# Mutating a minibinder against a bacterial DUF2147 protein

A phenylalanine sits in a loop of this bacterial DUF2147 domain-containing protein, next to strands that mix hydrophobic and charged side chains. That surface was the site for an 88-residue helical minibinder.

Target sequence: MKKHITLLMLLFFAVSIQAQQGTIFGQWKTIDDETGEAMSIIEIYKKDDKVFGKIIDILNPANRDKTCIYCKGEDYDKPLIGLDIIKSLEKDDDEYEGGTIFDPEKGKEYKAKLWIDEDDKNILNVRGYIAFLFRTQQWVRR

Starting binder: SLFFKSSPPSPEKAKRALKLAEVFMEDAEEEFGVTPEEKELFTEIAAYHIYHIIRDLVMDEKEIEDSLKKVKAMTPEEKLEVFIEIVQ

Modelled complex:
């Protein structure tokens, strides 16, 4: 009787640990590859069963008043803080894809794939594509 | 910078872009009936676009080599579809 209760508690504890996989939602620091410094804060959130990412802060004060001069339509010349740069991702297994990421500094839009790092739940892998050509960045949970 | 700046001009990356473009176009004469002159022109156009994409994505040598392997594994139809996406 005590052995069965202990085993069940250990099995329940193990299942609970596995169920605590990292979430994509929340606030993430973008990292400058050259300096290793955090540059901005992106909030990843869900809206209408799709996943979006919004710039909520730019860490260098000199850049906080910048606007999106390369945006088209109603986003033209709007502040970078508040801009959705990740749009319309959908969950596919352990990954989020089927949407886009926009680089407001280059005015370039890429297909996007995002996933929590297999070894560190505080690392978000962010991959941008044109066709099969891609680059992966790692963002760090705030 | 929120994202990476484009990498600087690089003769090495230009050679890699040309190699990718050549693999994209290797089936064009047989599969799509392009002339040798058209193949040369399309290869140059593709290499130009690929070079700028490699620089805009700040791709490193491993990422470029993995891309070359992927193109080599494509069917002619897949290569055509990807070529169209790259040159737009």
């Amino acid at each position: 009787m005590k052995k069965h209760i202990t085993l069940l508690m250990l099995l329940f504890f193990a299942v609970s640990i596995q169920a605590q996989q990292g979430t994509i939602f929340g606030q993430w620091k973008t990292i400058d590859d050259e300096t290793g410094e955090a540059m901005s804060i992106i909030e990843i959130y869900k809206k209408d069963d799709k996943v979006f990412g919004k710039i909520i802060d730019i860490l260098n004060p000199a850049n906080r008043d910048k606007t999106c001069i390369y945006c088209k339509g109603e986003d033209y010349d709007k502040p970078l803080i508040g801009l959705d740069i990740i749009k319309s991702l959908e969950k596919d297994d352990d990954e989020y894809e089927g949407g886009t990421i926009f680089d407001p500094e280059k005015g370039k839009e890429y297909k996007a794939k995002l996933w929590i790092d297999e070894d560190d739940k505080n690392i978000l892998n962010v991959r941008g594509y044109i066709a099969f050509l891609f680059r992966t960045q790692q963002w760090v949970r705030r | 910078s929120l994202f990476f700046k484009s990498s600087p001009p690089s003769p090495e990356k230009a050679k890699r872009a040309l190699k990718l473009a050549e693999v994209f176009m290797e089936d064009a004469e047989e599969e799509f009936g392009v002339t040798p002159e058209e193949k040369e022109l399309f290869t140059e156009i593709a290499a130009y676009h690929i070079y700028h994409i490699i620089r805009d994505l700040v791709m490193d040598e491993k990422e470029i080599e993995d891309s070359l392997k992927k193109v080599k594994a494509m069917t002619p139809e897949e290569k055509l579809e990807v070529f169209i996406e790259i040159v737009q």

All structures here were computed, so every binding effect is a prediction, not a measurement.

At the start, the binder's helices gathered around that phenylalanine, target F132, while its N-terminal loop reached toward target W139. Each variant was made from, and compared with, the best design so far, called the template. Mutated residues always belong to the binder.

## L20M and D60T

Neither L20, in helix 1, nor D60, in a loop, made steady contact with the target. The prediction was that the double mutant, if tested, should come out ahead of the template.

M20 now rested against target F132 and T60 against target R135. Either contact could have helped, and both mutations were carried forward.

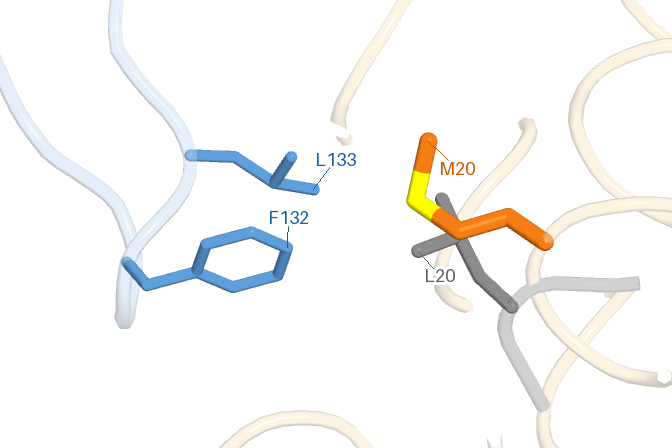
L20M beside target F132 and L133, with the old side chain gray, the new one orange and target residues blue. The close-ups each come from a single predicted structure, whose polar contacts are dashed; a bond that most other predictions lack is treated as absent in the text.

## F4Y

F4, in the N-terminal loop, lay against target R135 and Q137 and made a backbone hydrogen bond to K106. The variant's predicted affinity was about the same as the template's.

Y4 kept only the R135 contact, and its added hydroxyl found no steady partner on the target. F4 stayed.

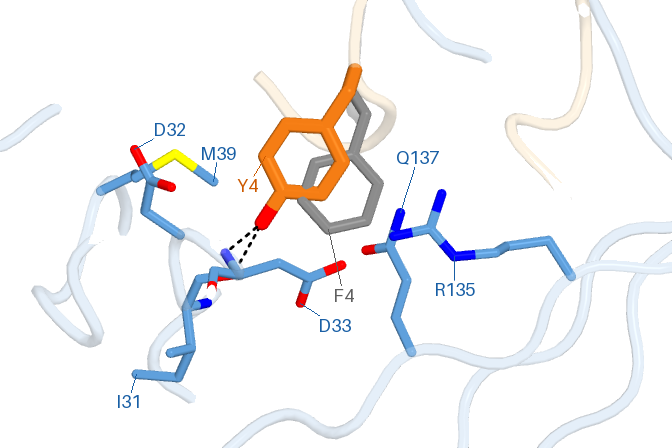
F4Y with target D32, M39, R135 and Q137.

## L2N

In the same loop, L2 only grazed target T30, M39, S40, I55 and P104. Between L2N and the template, the predicted advantage went to the template.

N2 leaned on target E105, and binder F4 gained a backbone hydrogen bond to target D103. A polar amide may have suited this partly hydrophobic patch less well than leucine.

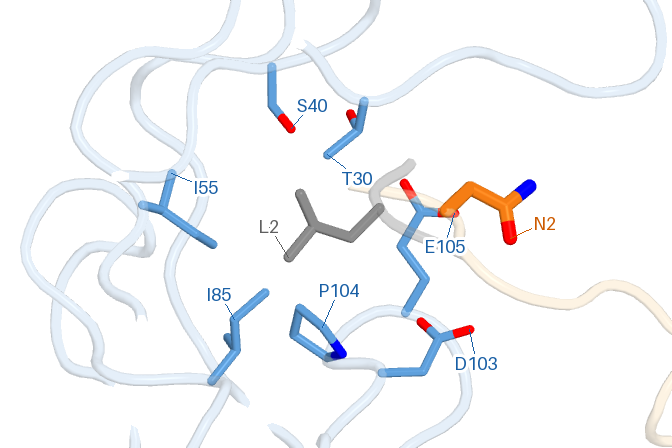
L2N near target T30, I55, P104 and E105.

## V58G

V58, in the loop after helix 2, hydrogen-bonded to target R135 through its backbone. With glycine there, modelled target engagement improved.

The bond survived, while binder F4 gained contact with target G128 and binder E63 with target F134. Glycine's flexibility perhaps let the loop settle more comfortably. G58 joined the template.

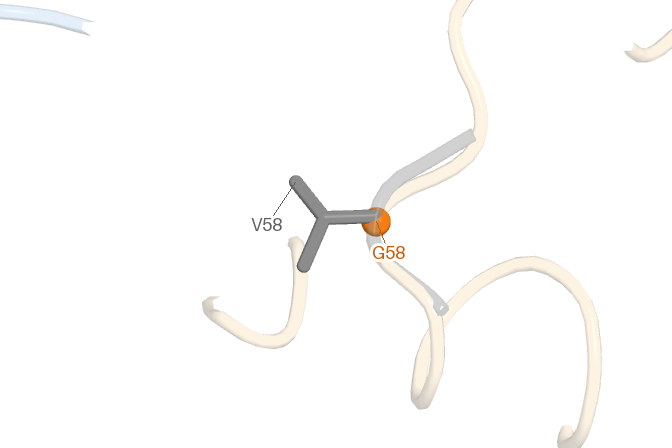
V58G, with no target residue close enough to draw.

## F3S and M59V

F3 nestled among target I85, I101, F102, D103 and W139, while loop residue M59 touched target L133. In a test, this pair would be expected to fall far behind the template.

S3 hydrogen-bonded to target D103 but gave up the ring's packing, and V59 merely brushed target F134. Lost hydrophobic contact was the likely cost, though this variant could not apportion it.

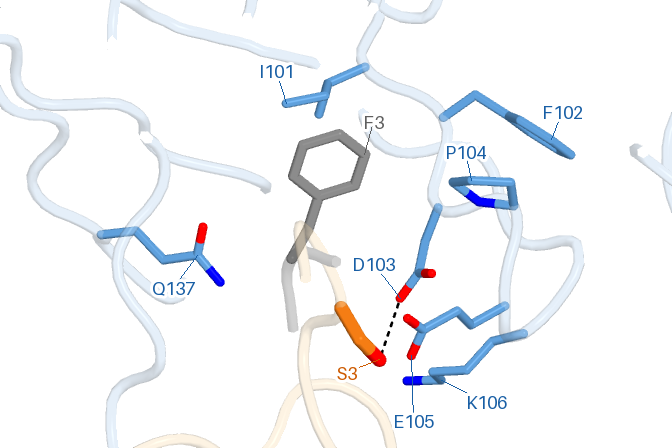
F3S with target I101, F102, D103 and Q137.

## K5R

K5, in the N-terminal loop, formed a salt bridge with target E34. Arginine left predicted affinity essentially unchanged.

R5 bridged to both D32 and E34 on the target. Either positive side chain apparently satisfied this acidic patch, and K5 remained.

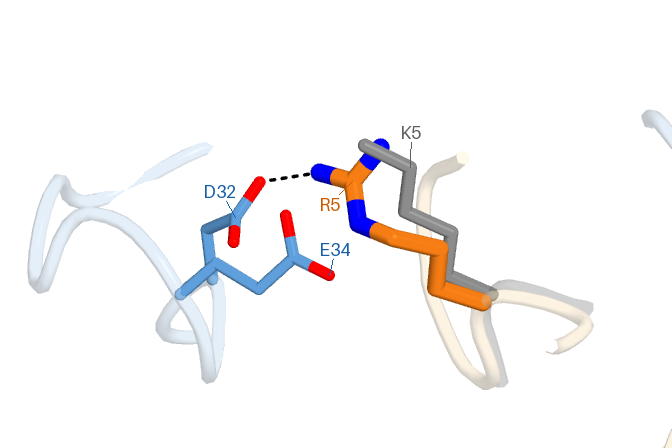
K5R beside target D32 and E34.

## L57D

L57, in helix 2, packed against target Y110, L133, F134 and R135. The computed binding comparison favored the template by a wide margin.

D57 formed salt bridges with target K106 and K108 and a hydrogen bond to Y110. These probably could not repay the cost of stripping water from a carboxylate and losing leucine's hydrophobic packing.

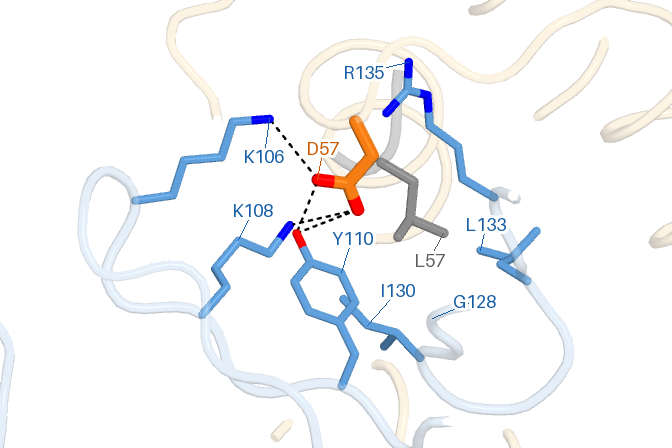
L57D among target K106, K108, Y110, L133 and R135.

## E63W

From helix 3, E63 lay against target F134, salt-bridged R135 and hydrogen-bonded to the backbone of T136. Tryptophan sharply reduced predicted engagement.

W63 retained only the F134 contact, and binder D56 lost polar links to target K106 and Y110. A bulky ring seemed a poor substitute for the carboxylate's network.

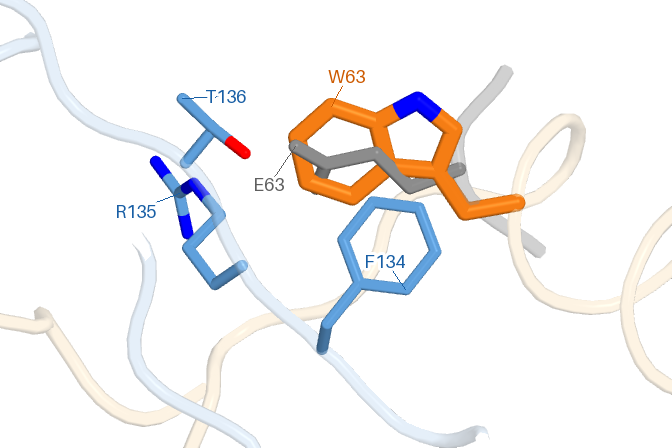
E63W with target F134, R135 and T136.

## M20V and T60D

In the current template, M20 touched target L133 and T60 skimmed target R135. Put to a test, the double mutant would be expected to trail the template.

V20 contacted target F132, and the restored D60 formed a salt bridge with R135. Valine's shorter reach may have mattered, but neither mutation was tried alone.

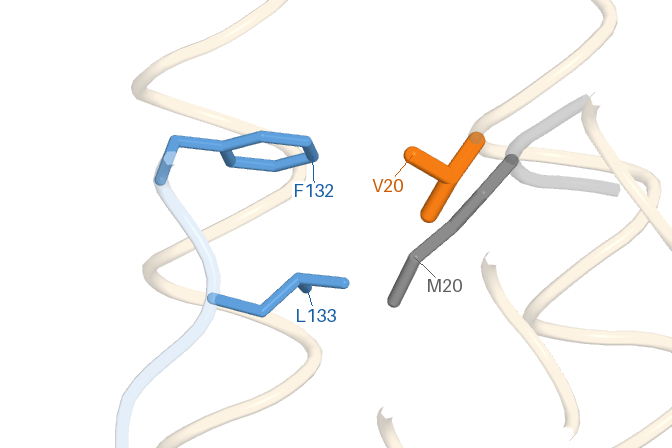
M20V beside target F132 and L133.

## F3K

The ring of F3 occupied the patch around target I85, I101 and W139. Lysine brought a predicted loss of affinity.

K3 turned toward target I31, D32 and M39 and formed a salt bridge with D33. Like serine, it lost the ring's hydrophobic partners, which new polar contacts apparently could not replace.

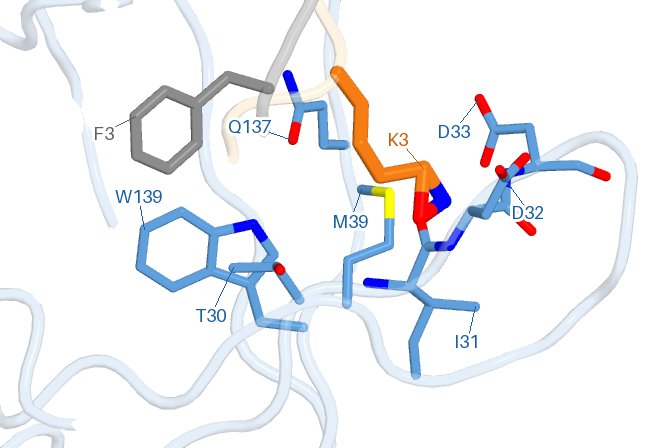
F3K with target I31, D32, D33, M39 and W139.

## L57V

This mutation shortened the leucine that spanned target Y110, L133, F134 and R135. On predicted binding, the template had the advantage.

V57 held Y110 and R135 but no longer reached L133 or F134. The penalty was smaller than for aspartate, suggesting that both hydrophobicity and reach counted.

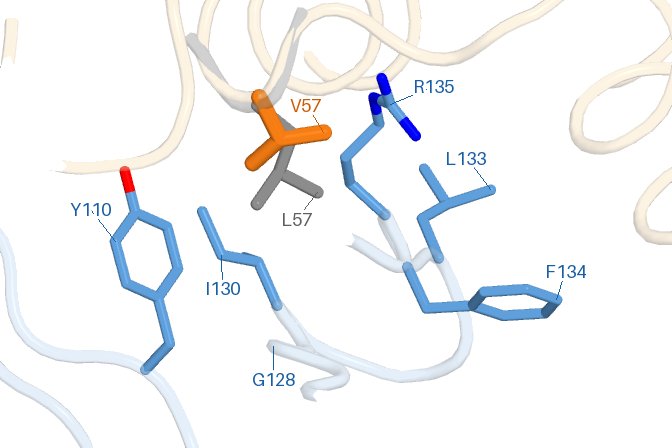
L57V among target Y110, L133, F134 and R135.

## M59G

M59 rested on target L133 from the loop between helices 2 and 3. Removing its side chain greatly weakened modelled engagement.

G59 scarcely met target F134 and R135, and binder E63 lost its salt bridge to R135. Binder I54 picked up contact with L133, seemingly too little to replace methionine.

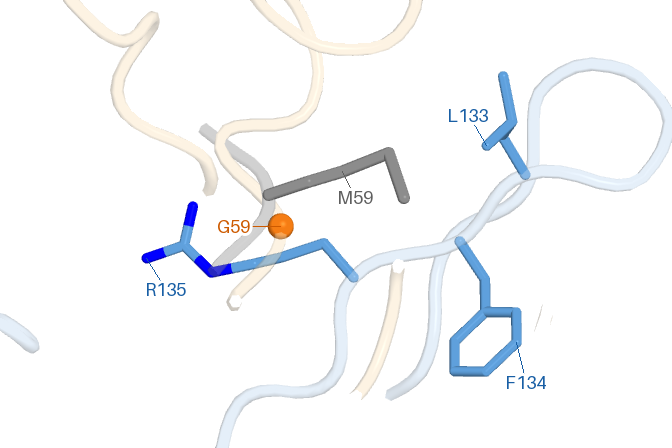
M59G near target L133, F134 and R135.

## E63Q

This swap kept the size but removed the charge of E63, the partner of target F134, R135 and T136. If tested, it would be expected to finish behind the template.

Q63 made only glancing contact with F134 and R135, losing both the salt bridge and the T136 hydrogen bond. Together with E63W, this pointed to a need for negative charge.

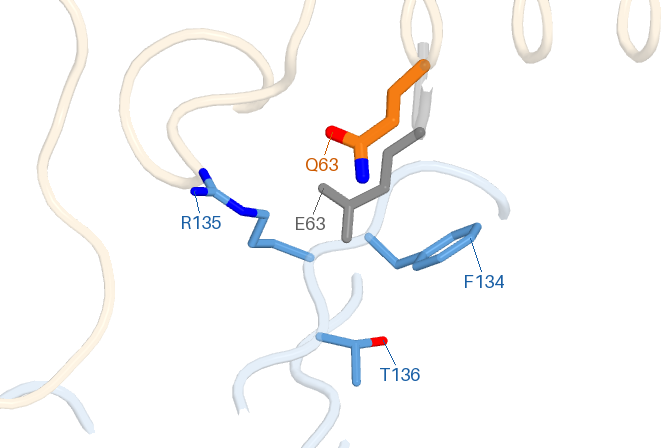
E63Q with target F134, R135 and T136.

## F4W and D56Q

F4 lay against target Y110, G128, R135 and Q137, while D56, in helix 2, made polar bonds to target K106 and Y110. Predicted affinity came out on a par with the template.

W4 kept the same partners, whereas Q56 traded its bonds for packing against target K108 and I130. Both mutations may have been neutral, or they may have cancelled. Neither was kept.

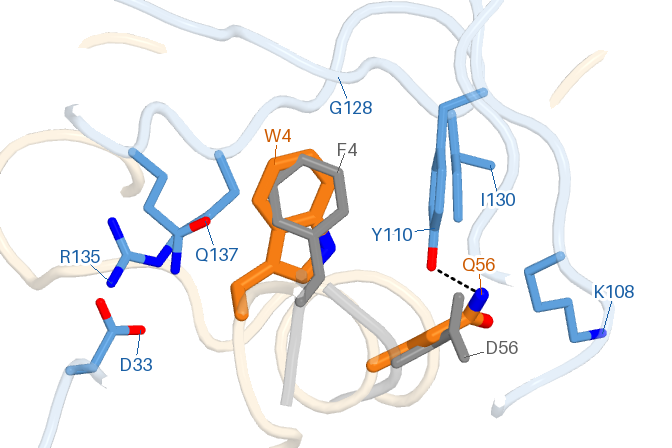
F4W and D56Q with target K108, Y110, I130, R135 and Q137.

## F24L

F24, in helix 1, pressed against target F132. Set against the template, the variant had a large advantage in predicted binding.

L24 hardly touched F132. Elsewhere, binder L2 gained contacts with target T30 and I58, and binder F3 gained T30 while losing target I101. A smaller side chain may have eased crowding around F132, but the contacts alone did not explain so large a gain. L24 entered the template.

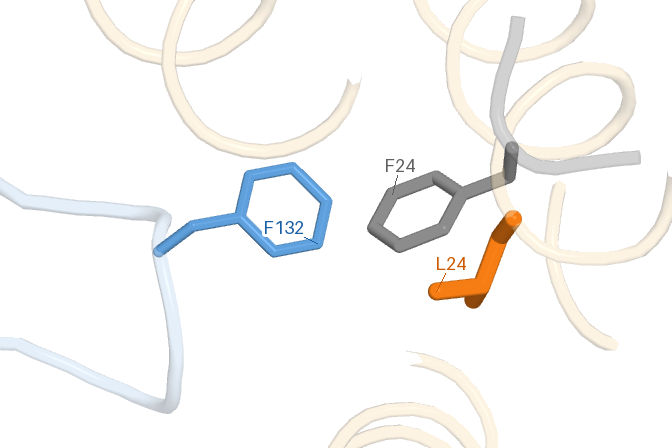
F24L beside target F132.

## M59V

In the new template, M59 reached both L133 and F134 of the target. Valine cut computed engagement steeply.

V59 only grazed target F134 and R135. As with glycine, the likely problem was the loss of a long hydrophobic side chain. This mutation may therefore have contributed to the earlier loss alongside F3S.

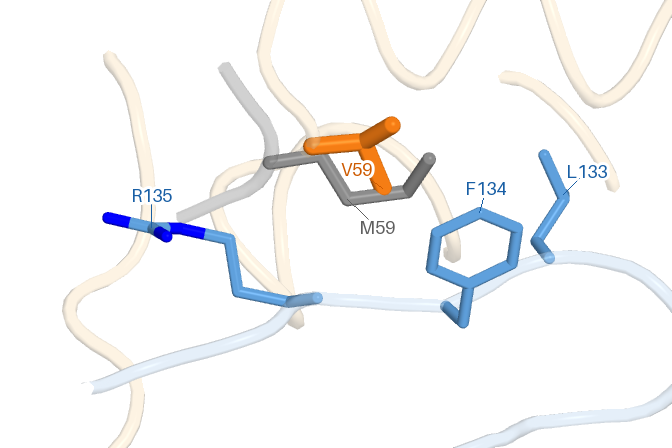
M59V near target L133, F134 and R135.

## S1N

S1, at the binder's tip, hydrogen-bonded to target E105. A test would be expected to place S1N level with the template.

N1 lost that bond and just brushed target M39 and E105, suggesting the bond was worth little. The template kept serine.

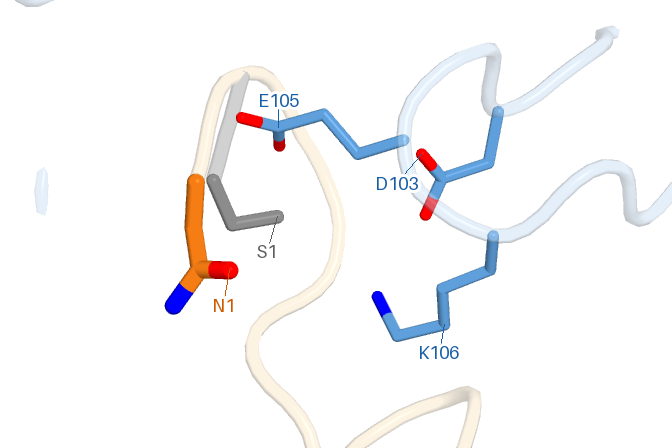
S1N with target D103, E105 and K106.

## S1T

Threonine added a methyl group to the serine that bonded to target E105. The result was parity in predicted affinity.

T1 also made only faint contact with target M39 and E105, consistent with a tolerant chain end. S1 again stayed.

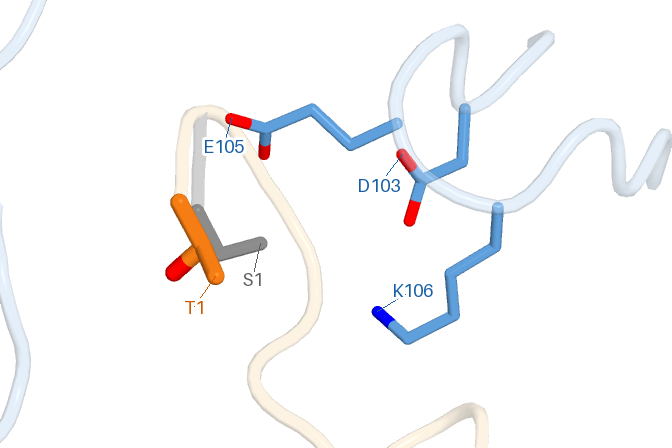
S1T with target D103, E105 and K106.

## L57D on the template carrying L24

L57 now sat against target Y110, F134 and R135. Modelled binding strongly favored the template over the aspartate variant.

D57 salt-bridged target K106 and hydrogen-bonded to Y110, while the binder's N-terminal loop lost contacts with target T30 and I58. Once more, charge seemed unable to stand in for leucine.

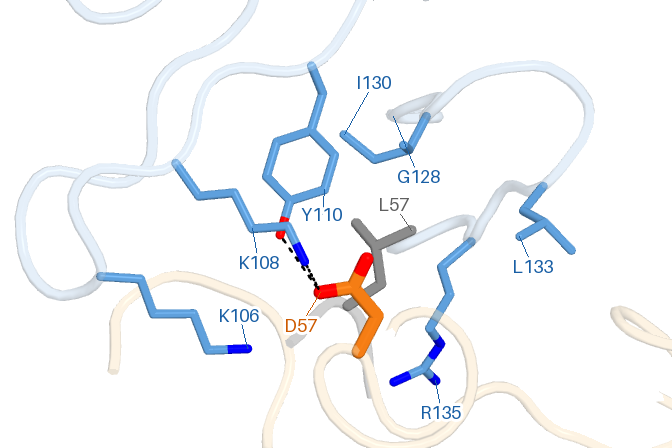
L57D among target K106, Y110 and R135.

## The final design

The best design carried L20M, F24L, V58G and D60T. Its predicted binding ranked far above the start, and its interface was modelled with confidence.

Final binder: SLFFKSSPPSPEKAKRALKMAEVLMEDAEEEFGVTPEEKELFTEIAAYHIYHIIRDLGMTEKEIEDSLKKVKAMTPEEKLEVFIEIVQ

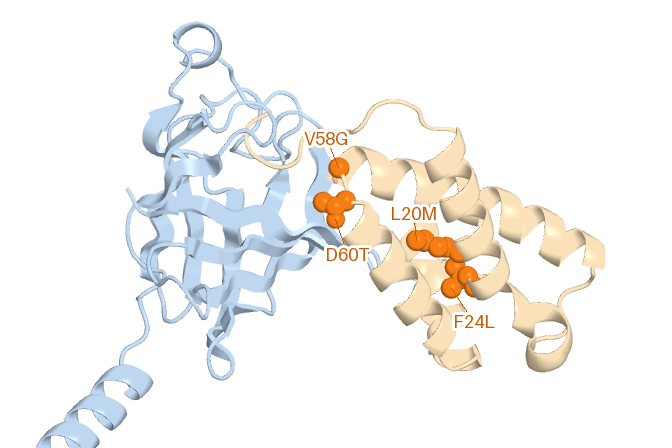
The final complex, with the target pale blue, the binder pale orange and side chains that differ from the start as orange spheres.

## What this target wants from a binder

The predictions favored hydrophobic side chains with enough reach at three binder positions: phenylalanine at 3 against target I85 and W139, leucine at 57 against Y110 and F134, and methionine at 59 against L133 and F134. Beside them, they favored glutamate at 63, pairing with target R135 and the T136 backbone.

Around target F132, the models preferred leucine to phenylalanine at binder position 24. They also favored glycine at 58, where the backbone made the contact, and M20 with T60, though only as a pair. Leucine did better than asparagine at 2, while positions 1, 4 and 5 tolerated similar residues.

The changes to avoid, by these predictions, were shortening 57 or 59, neutralizing 63, and putting charge at 3 or 57, even where it created a new salt bridge.